The starting design is a 93-residue helical minibinder with no well-defined position on its target, a bacterial DUF4318 domain-containing protein.

Target sequence: MKWLHPSFWVTYDKSTYPTVADAQQAIERYCRENGHTCRFLEDDTVEIDGVPHEIYRGYEPGSRGNYGIKCRKL

Starting design: QRLRRYSRRAIRAARMIRDMLLGRLDRARGRRLSAAELERIAAEIQARVVEEYGEEIVLEALRALRRESPEAYEVQLRYNRRRNPDLARAILQ

Modelled complex:
């Protein structure tokens, strides 16, 4: 369990719980800013540079009450 | 396993309820929320679950929520006892 695939948080600057669209927009921005390709497969899945990732939308620990978007390689 | 096996959708919906409540409590920064505030928050969370997952998932999601977050479960149960008593009864089976 400790050796799950790497994950990373994507910037999300709103105080409301992210919608699917909010998460996709944030991930698209992240990919554009960092030179990655992205293709959304399902509401909870995105290919980043051809590698599928799971999308988590929820509470971001350490964020002082903010929500976050996390991508984890499948 | 002591409990039912819940669908993936119900578990996702339950986790969304947990996370939405956590965000609202953390935003309060330790201020005690009144019963009325918690009721409004519970209503907002449940409406959002219906919007995203459909009304039919609610019972299973709320049953699954007991394991995912006992605190969120109690908030949603109290709300449903008042607003949707048949649903609350079904949850408590």
């Amino acid at each position: 369990m400790k050796w799950l695939h790497p994950s990373f948080w994507v910037t999300y600057d709103k105080s409301t719980y992210p919608t699917v669209a909010d998460a996709q927009q944030a991930i698209e921005r992240y990919c554009r800013e960092n030179g990655h390709t992205c293709r959304f497969l399902e509401d909870d899945t995105v290919e980043i540079d051809g590698v599928p990732h799971e999308i988590y939308r929820g509470y971001e620990p350490g964020s002082r009450g903010n929500y976050g978007i996390k991508c984890r390689k499948l | 396993q002591r409990l039912r096996r819940y669908s993936r959708r119900a578990i996702r919906a339950a986790r969304m309820i947990r996370d939405m409540l956590l965000g609202r409590l953390d935003r309060a920064r330790g201020r005690r929320l009144s019963a009325a505030e918690l009721e409004r928050i519970a209503a907002e969370i449940q409406a959002r679950v219906v919007e995203e997952y459909g009304e039919e998932i609610v019972l299973e999601a709320l049953r699954a929520l007991r394991r995912e977050s006992p605190e969120a479960y109690e908030v949603q149960l109290r709300y449903n006892r008042r607003r949707n008593p048949d649903l609350a009864r079904a949850i408590l089976q």

All structures here are computed, and so is every verdict on whether binding strengthens, weakens or holds steady; nothing is measured. Each design makes substitutions in the best binder so far, called the parent sequence.

## Design 1

What happens with R to W at position 15, in the binder's first helix?

Result: A large predicted gain. The binder now adopts a definite pose, with W15 against Y56 on a target strand. The broad indole ring plausibly gives that tyrosine a better packing surface than a flexible, charged arginine does. This becomes the parent sequence.

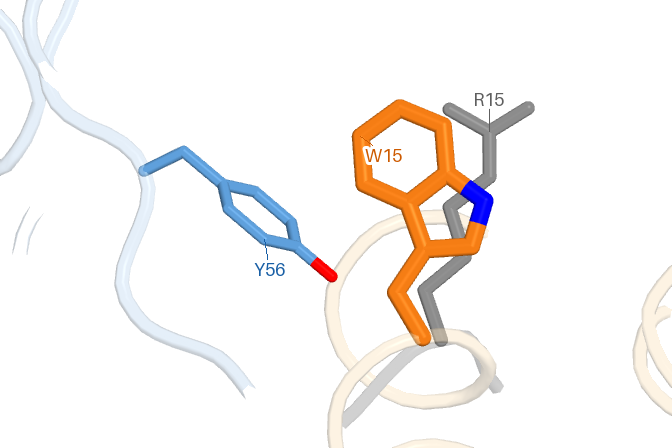
R to W at position 15 near target Y56, with the old side chain gray, the new one orange and target residues blue. Only one of the repeated predictions is pictured each time, with dashes for its possible hydrogen bonds; the discussion ignores those that don't recur across predictions.

## Design 2

What about four first-helix substitutions: R to M at position 8, R to M at 18, D to T at 19 and R to V at 24?

Result: Together they are predicted to destabilize the complex greatly, and the pose becomes uncertain. In the parent sequence, R8 forms a salt bridge with target D44, R18 and D19 hydrogen-bond to target Y56, and R24 only grazes target Y67. No single substitution can be blamed.

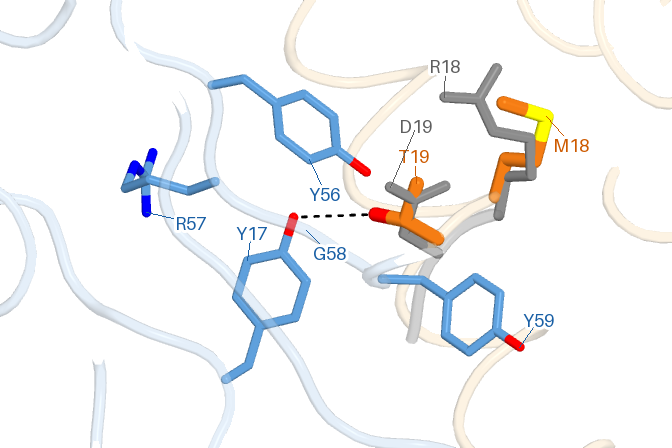
D to T at position 19 and R to M at 18, with target Y56, G58 and Y59.

## Design 3

How does the binder fare with R to N at position 8, R to M at 18, D to L at 26 and R to L at 48?

Result: The predicted loss is large, with no reliable pose. Besides removing R8 and R18, this design replaces D26, which hydrogen-bonds to target Y59 and the G65 backbone, and R48, which bonds to the backbone of target Y17 and P18. Leucine side chains cannot make such bonds.

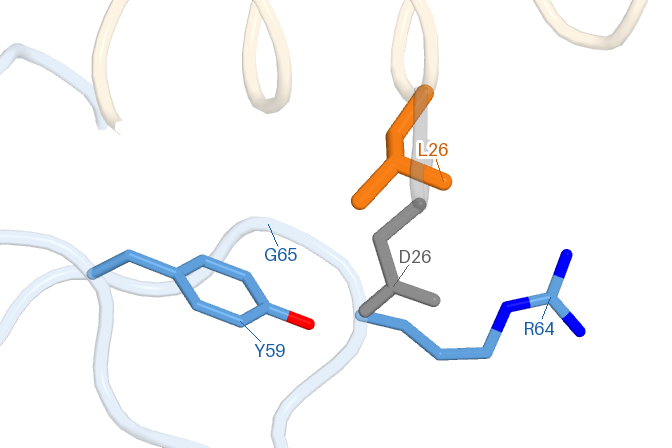
D to L at position 26, with target Y59, R64 and G65.

## Design 4

What follows from R to K at position 12, M to L at 16, M to I at 20 and D to W at 26?

Result: A large predicted loss, leaving the binder without a settled position. Most of these look conservative, but lysine may not reproduce R12's bonding to target D44 and I55, and branched chains may fit target Y17 less well than M16 and M20 do. Tryptophan also replaces D26's carboxylate, and these effects cannot be separated.

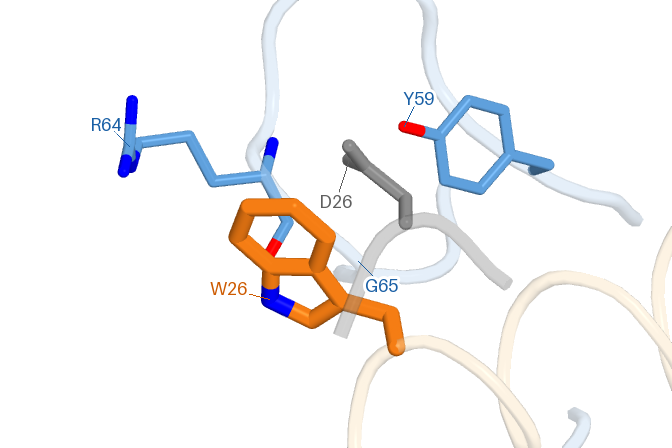
D to W at position 26, with target Y59, R64 and G65.

## Design 5

What does R to H at position 12 do alone?

Result: It is predicted to destabilize the complex. R12 forms a salt bridge with target D44 and hydrogen-bonds to the I55 backbone, whereas H12, shorter and mostly neutral, makes no lasting contact. Binder R48 also loses its bonds to the target backbone.

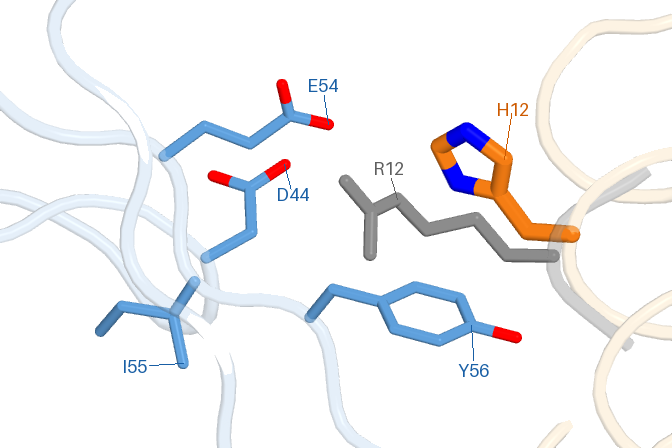
R to H at position 12, with target D44, E54, I55 and Y56.

## Design 6

In the second helix, what is the effect of E to I at position 52?

Result: A large predicted loss, and the pose is no longer clear. E52 forms a salt bridge with target R57. Isoleucine gives that up, and its short, branched chain may offer nothing in exchange.

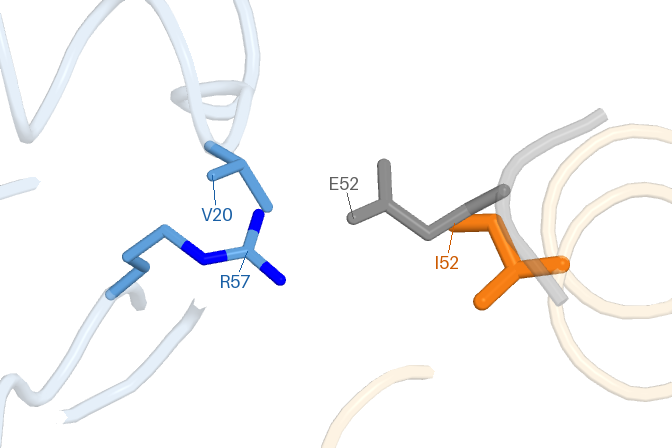
E to I at position 52, with target V20 and R57.

## Design 7

What comes of reversing a charge, R to E at position 18?

Result: The complex is predicted to be far less stable, with no dependable pose. R18 hydrogen-bonds to target Y56, and the shorter, acidic glutamate may be unable to stand in for it.

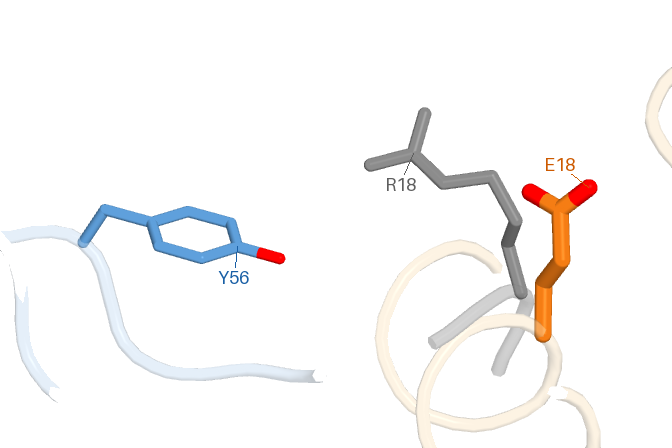
R to E at position 18, with target Y56.

## Design 8

How does M to R at position 16 turn out?

Result: This brings a large predicted loss and an unresolved pose. M16 lies against target Y17, and a charged group probably suits that spot less than methionine's nonpolar chain.

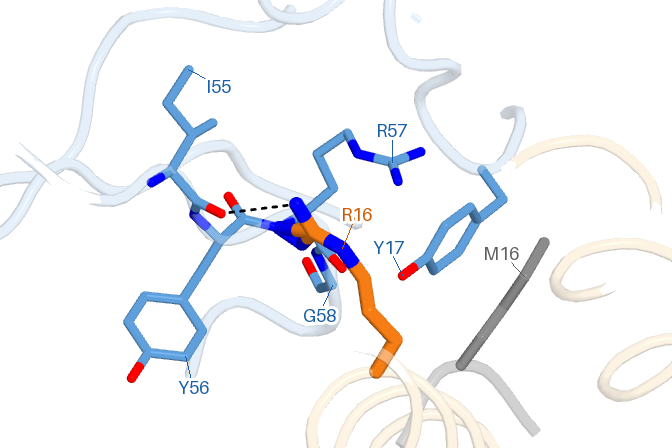
M to R at position 16, with target Y17 and I55 through G58.

## Design 9

What happens with R to V at position 48?

Result: The substitution is predicted to destabilize the complex severely, leaving its geometry uncertain. Valine removes a positive charge close to target R57, which might seem helpful. However, it cannot supply R48's hydrogen bonds to the target's Y17 and P18 backbone, and it has less reach for packing.

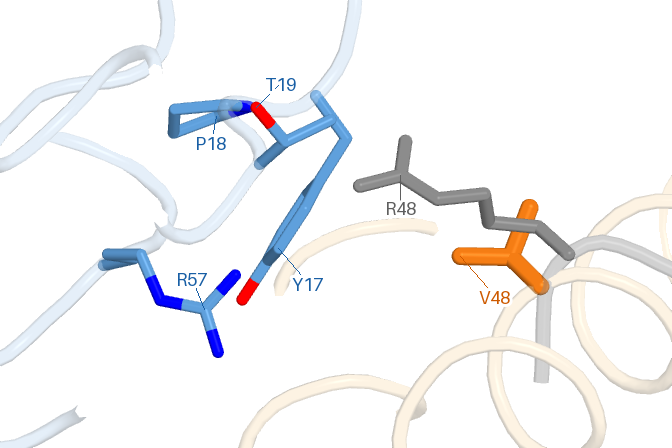
R to V at position 48, with target Y17, P18, T19 and R57.

## Design 10

What about W to V at position 15?

Result: A large predicted loss, with the binder again lacking a definite pose. Valine is nonpolar but much smaller, so covering target Y56 seems to take a broad side chain as well as a hydrophobic one.

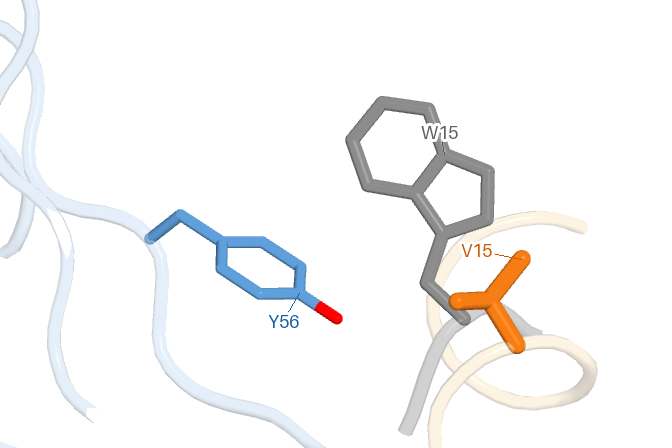
W to V at position 15, with target Y56.

## Design 11

What follows from R to F at position 18, G to S at 23, R to N at 48 and E to R at 52?

Result: The combination gives a large predicted loss. S23 gains a hydrogen bond to the target's G65 backbone, but F18 and N48 make no persistent contact, and R52 faces target R57 with a like charge. Binder W15 also comes away from target Y56, so one new bond accompanies widespread losses.

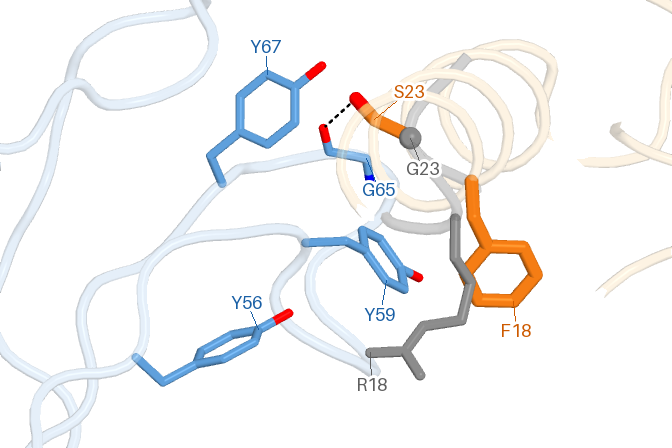
G to S at position 23 and R to F at 18, with target Y56, Y59, G65 and Y67.

## Design 12

What does R to E at position 8 do?

Result: The predicted loss is large, and no clear pose remains. Glutamate cannot keep R8's salt bridge with target D44 and would probably repel that aspartate.

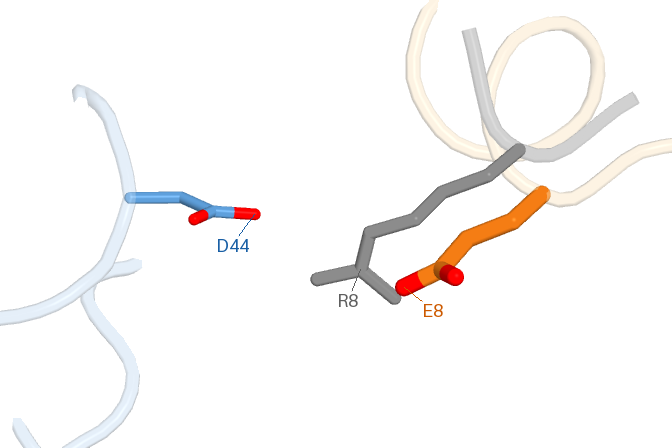
R to E at position 8, with target D44.

## Design 13

How does the binder respond to E to A at position 52?

Result: Another large predicted loss with an uncertain pose. Like isoleucine, alanine seems to surrender the salt bridge to target R57 without supplying a replacement contact.

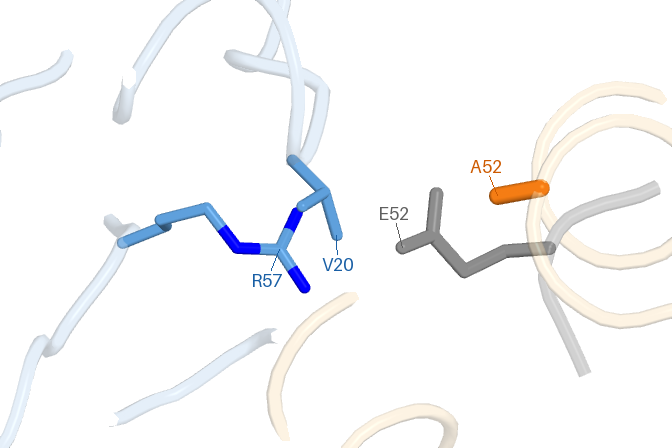
E to A at position 52, with target V20 and R57.

## Design 14

One residue along, what about Y to E at position 53?

Result: It is predicted to destabilize the complex greatly, and the pose is lost. Y53 only brushes target R57, and glutamate might be expected to attract that arginine, so the contacts do not explain this outcome.

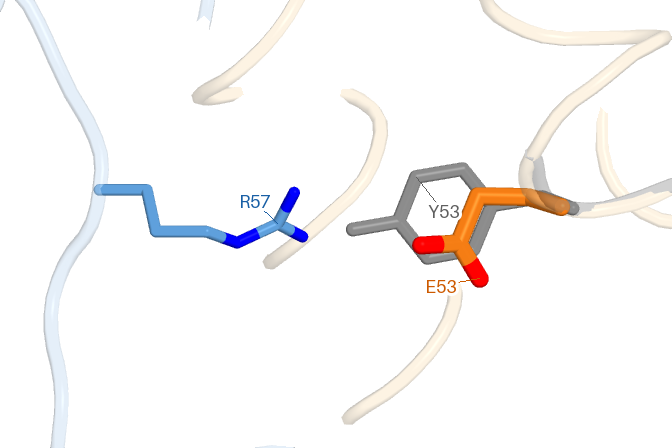
Y to E at position 53, with target R57.

## Design 15

What comes of R to L at position 12, D to E at 19, M to W at 20 and E to D at 52?

Result: A large predicted loss, without a trustworthy pose. Leucine cannot bridge to target D44, and tryptophan adds bulk where M20 meets target Y17. The acidic swaps keep their charge but alter their reach toward target Y56 and R57. Any of these could contribute.

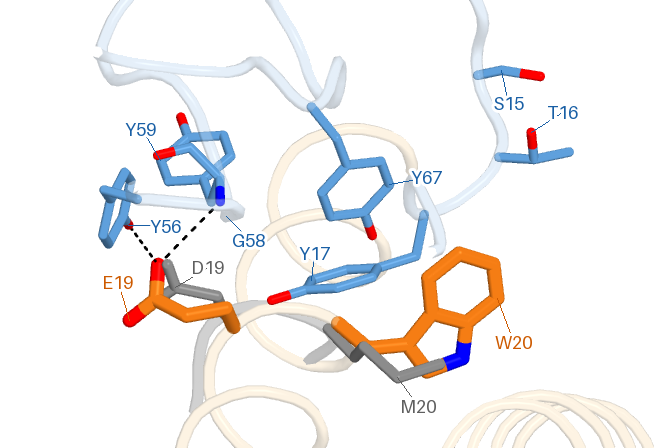
D to E at position 19 and M to W at 20, with target Y17, Y56, Y59 and Y67.

## Design 16

What is the effect of R to M at position 48?

Result: The complex is predicted to be much less stable. M48 still rests on target Y17 but lacks arginine's hydrogen bonds to the target backbone, and binder R18 loses its bond to target Y56. Packing alone appears insufficient here.

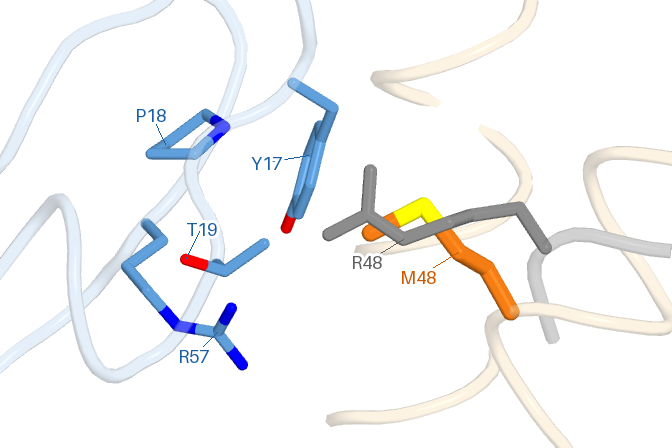
R to M at position 48, with target Y17, P18, T19 and R57.

## Design 17

What happens with G to Y at position 23?

Result: A large predicted gain. Glycine scarcely reaches the target, whereas Y23 packs against target S15, Y59 and Y67, apparently filling space between the loops. Binder M20 now packs on target Y67, and L22 on target P61. This seems to outweigh the loss of hydrogen bonds from M20's backbone to target Y67 and from D26 to target G65. The design becomes the parent sequence.

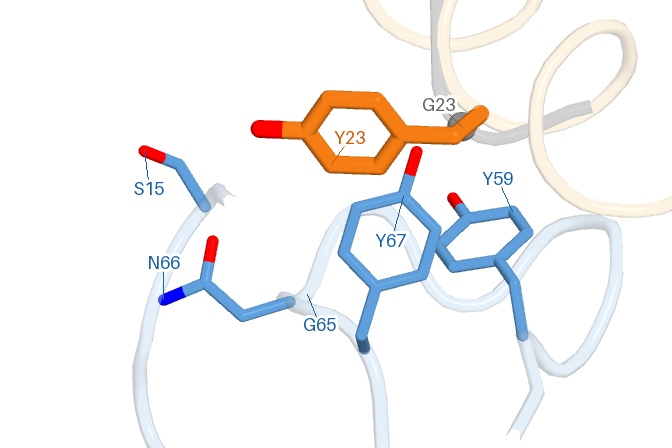
G to Y at position 23, with target S15, Y59, G65, N66 and Y67.

## Design 18

How does the binder fare with L to N at position 22, R to G at 29, V to I at 50 and E to M at 52?

Result: The set is predicted to stabilize the complex, and all four substitutions enter the parent sequence. M52 trades the salt bridge with target R57 for packing on target Y17 and T19, perhaps reaching where isoleucine and alanine could not. N22 keeps leucine's contacts with target Y59 and P61, while loop position 29 and helix position 50 make no regular target contact. Binder Y23 leaves target S15, and R48 loses its bond to the target's Y17 backbone. No substitution can take the credit alone.

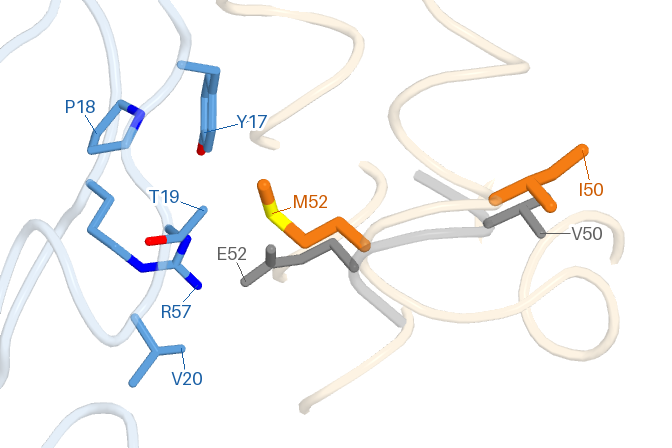
E to M at position 52 and V to I at 50, with target Y17, T19 and R57.

## Design 19

What follows from M to E at position 16, R to I at 18, Y to K at 23 and R to K at 27?

Result: A large predicted loss, with no definite pose. Charges replace M16 and Y23, which pack against target tyrosines, and lysine may not match R27's hydrogen bonds to target G65 and N66. R18 by now only skims target Y56. The individual effects remain unknown.

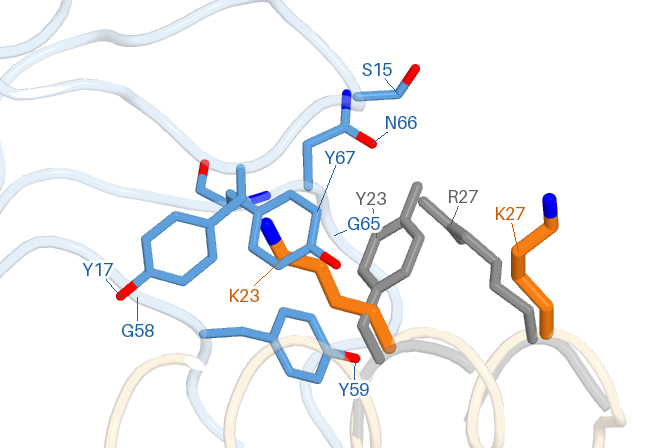
Y to K at position 23 and R to K at 27, laid onto the parent sequence's pose, with target Y59, G65, N66 and Y67.

## What the predictions favor

Design 18 is the best overall, with a confidently modelled interface and a large predicted gain over the start. It carries W15, N22, Y23, G29, I50 and M52.

Final sequence: QRLRRYSRRAIRAAWMIRDMLNYRLDRAGGRRLSAAELERIAAEIQARVIEMYGEEIVLEALRALRRESPEAYEVQLRYNRRRNPDLARAILQ

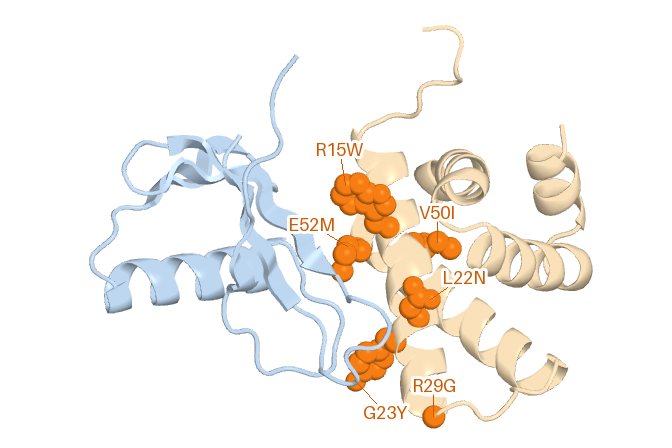
The final complex, with the target pale blue, the binder pale orange and side chains that differ from the start as orange spheres.

The predictions favor a helix that covers the target's tyrosines with broad or flexible side chains: W15 on target Y56, Y23 against target Y59 and Y67, and M16 and M20 on target Y17. The two aromatic substitutions have the clearest support, since each gives a large predicted gain alone. From the second helix, M52 adds packing on target Y17 and T19.

Polar side chains complete the modelled interface. Binder R12 pairs with target D44 and E54, D19 hydrogen-bonds to target Y56 and the Y59 backbone, D26 to target Y59 and G62, R27 to target G65 and N66, and Y53 to target R57.

The predictions also favor keeping arginine at binder positions 8, 18 and 48, although these are tested singly only in an earlier parent sequence and are not among the main final contacts. They disfavor a small side chain at 15, histidine at 12, a charge at 16, glutamate at 53, and giving up the salt bridge at 52 without new packing in return.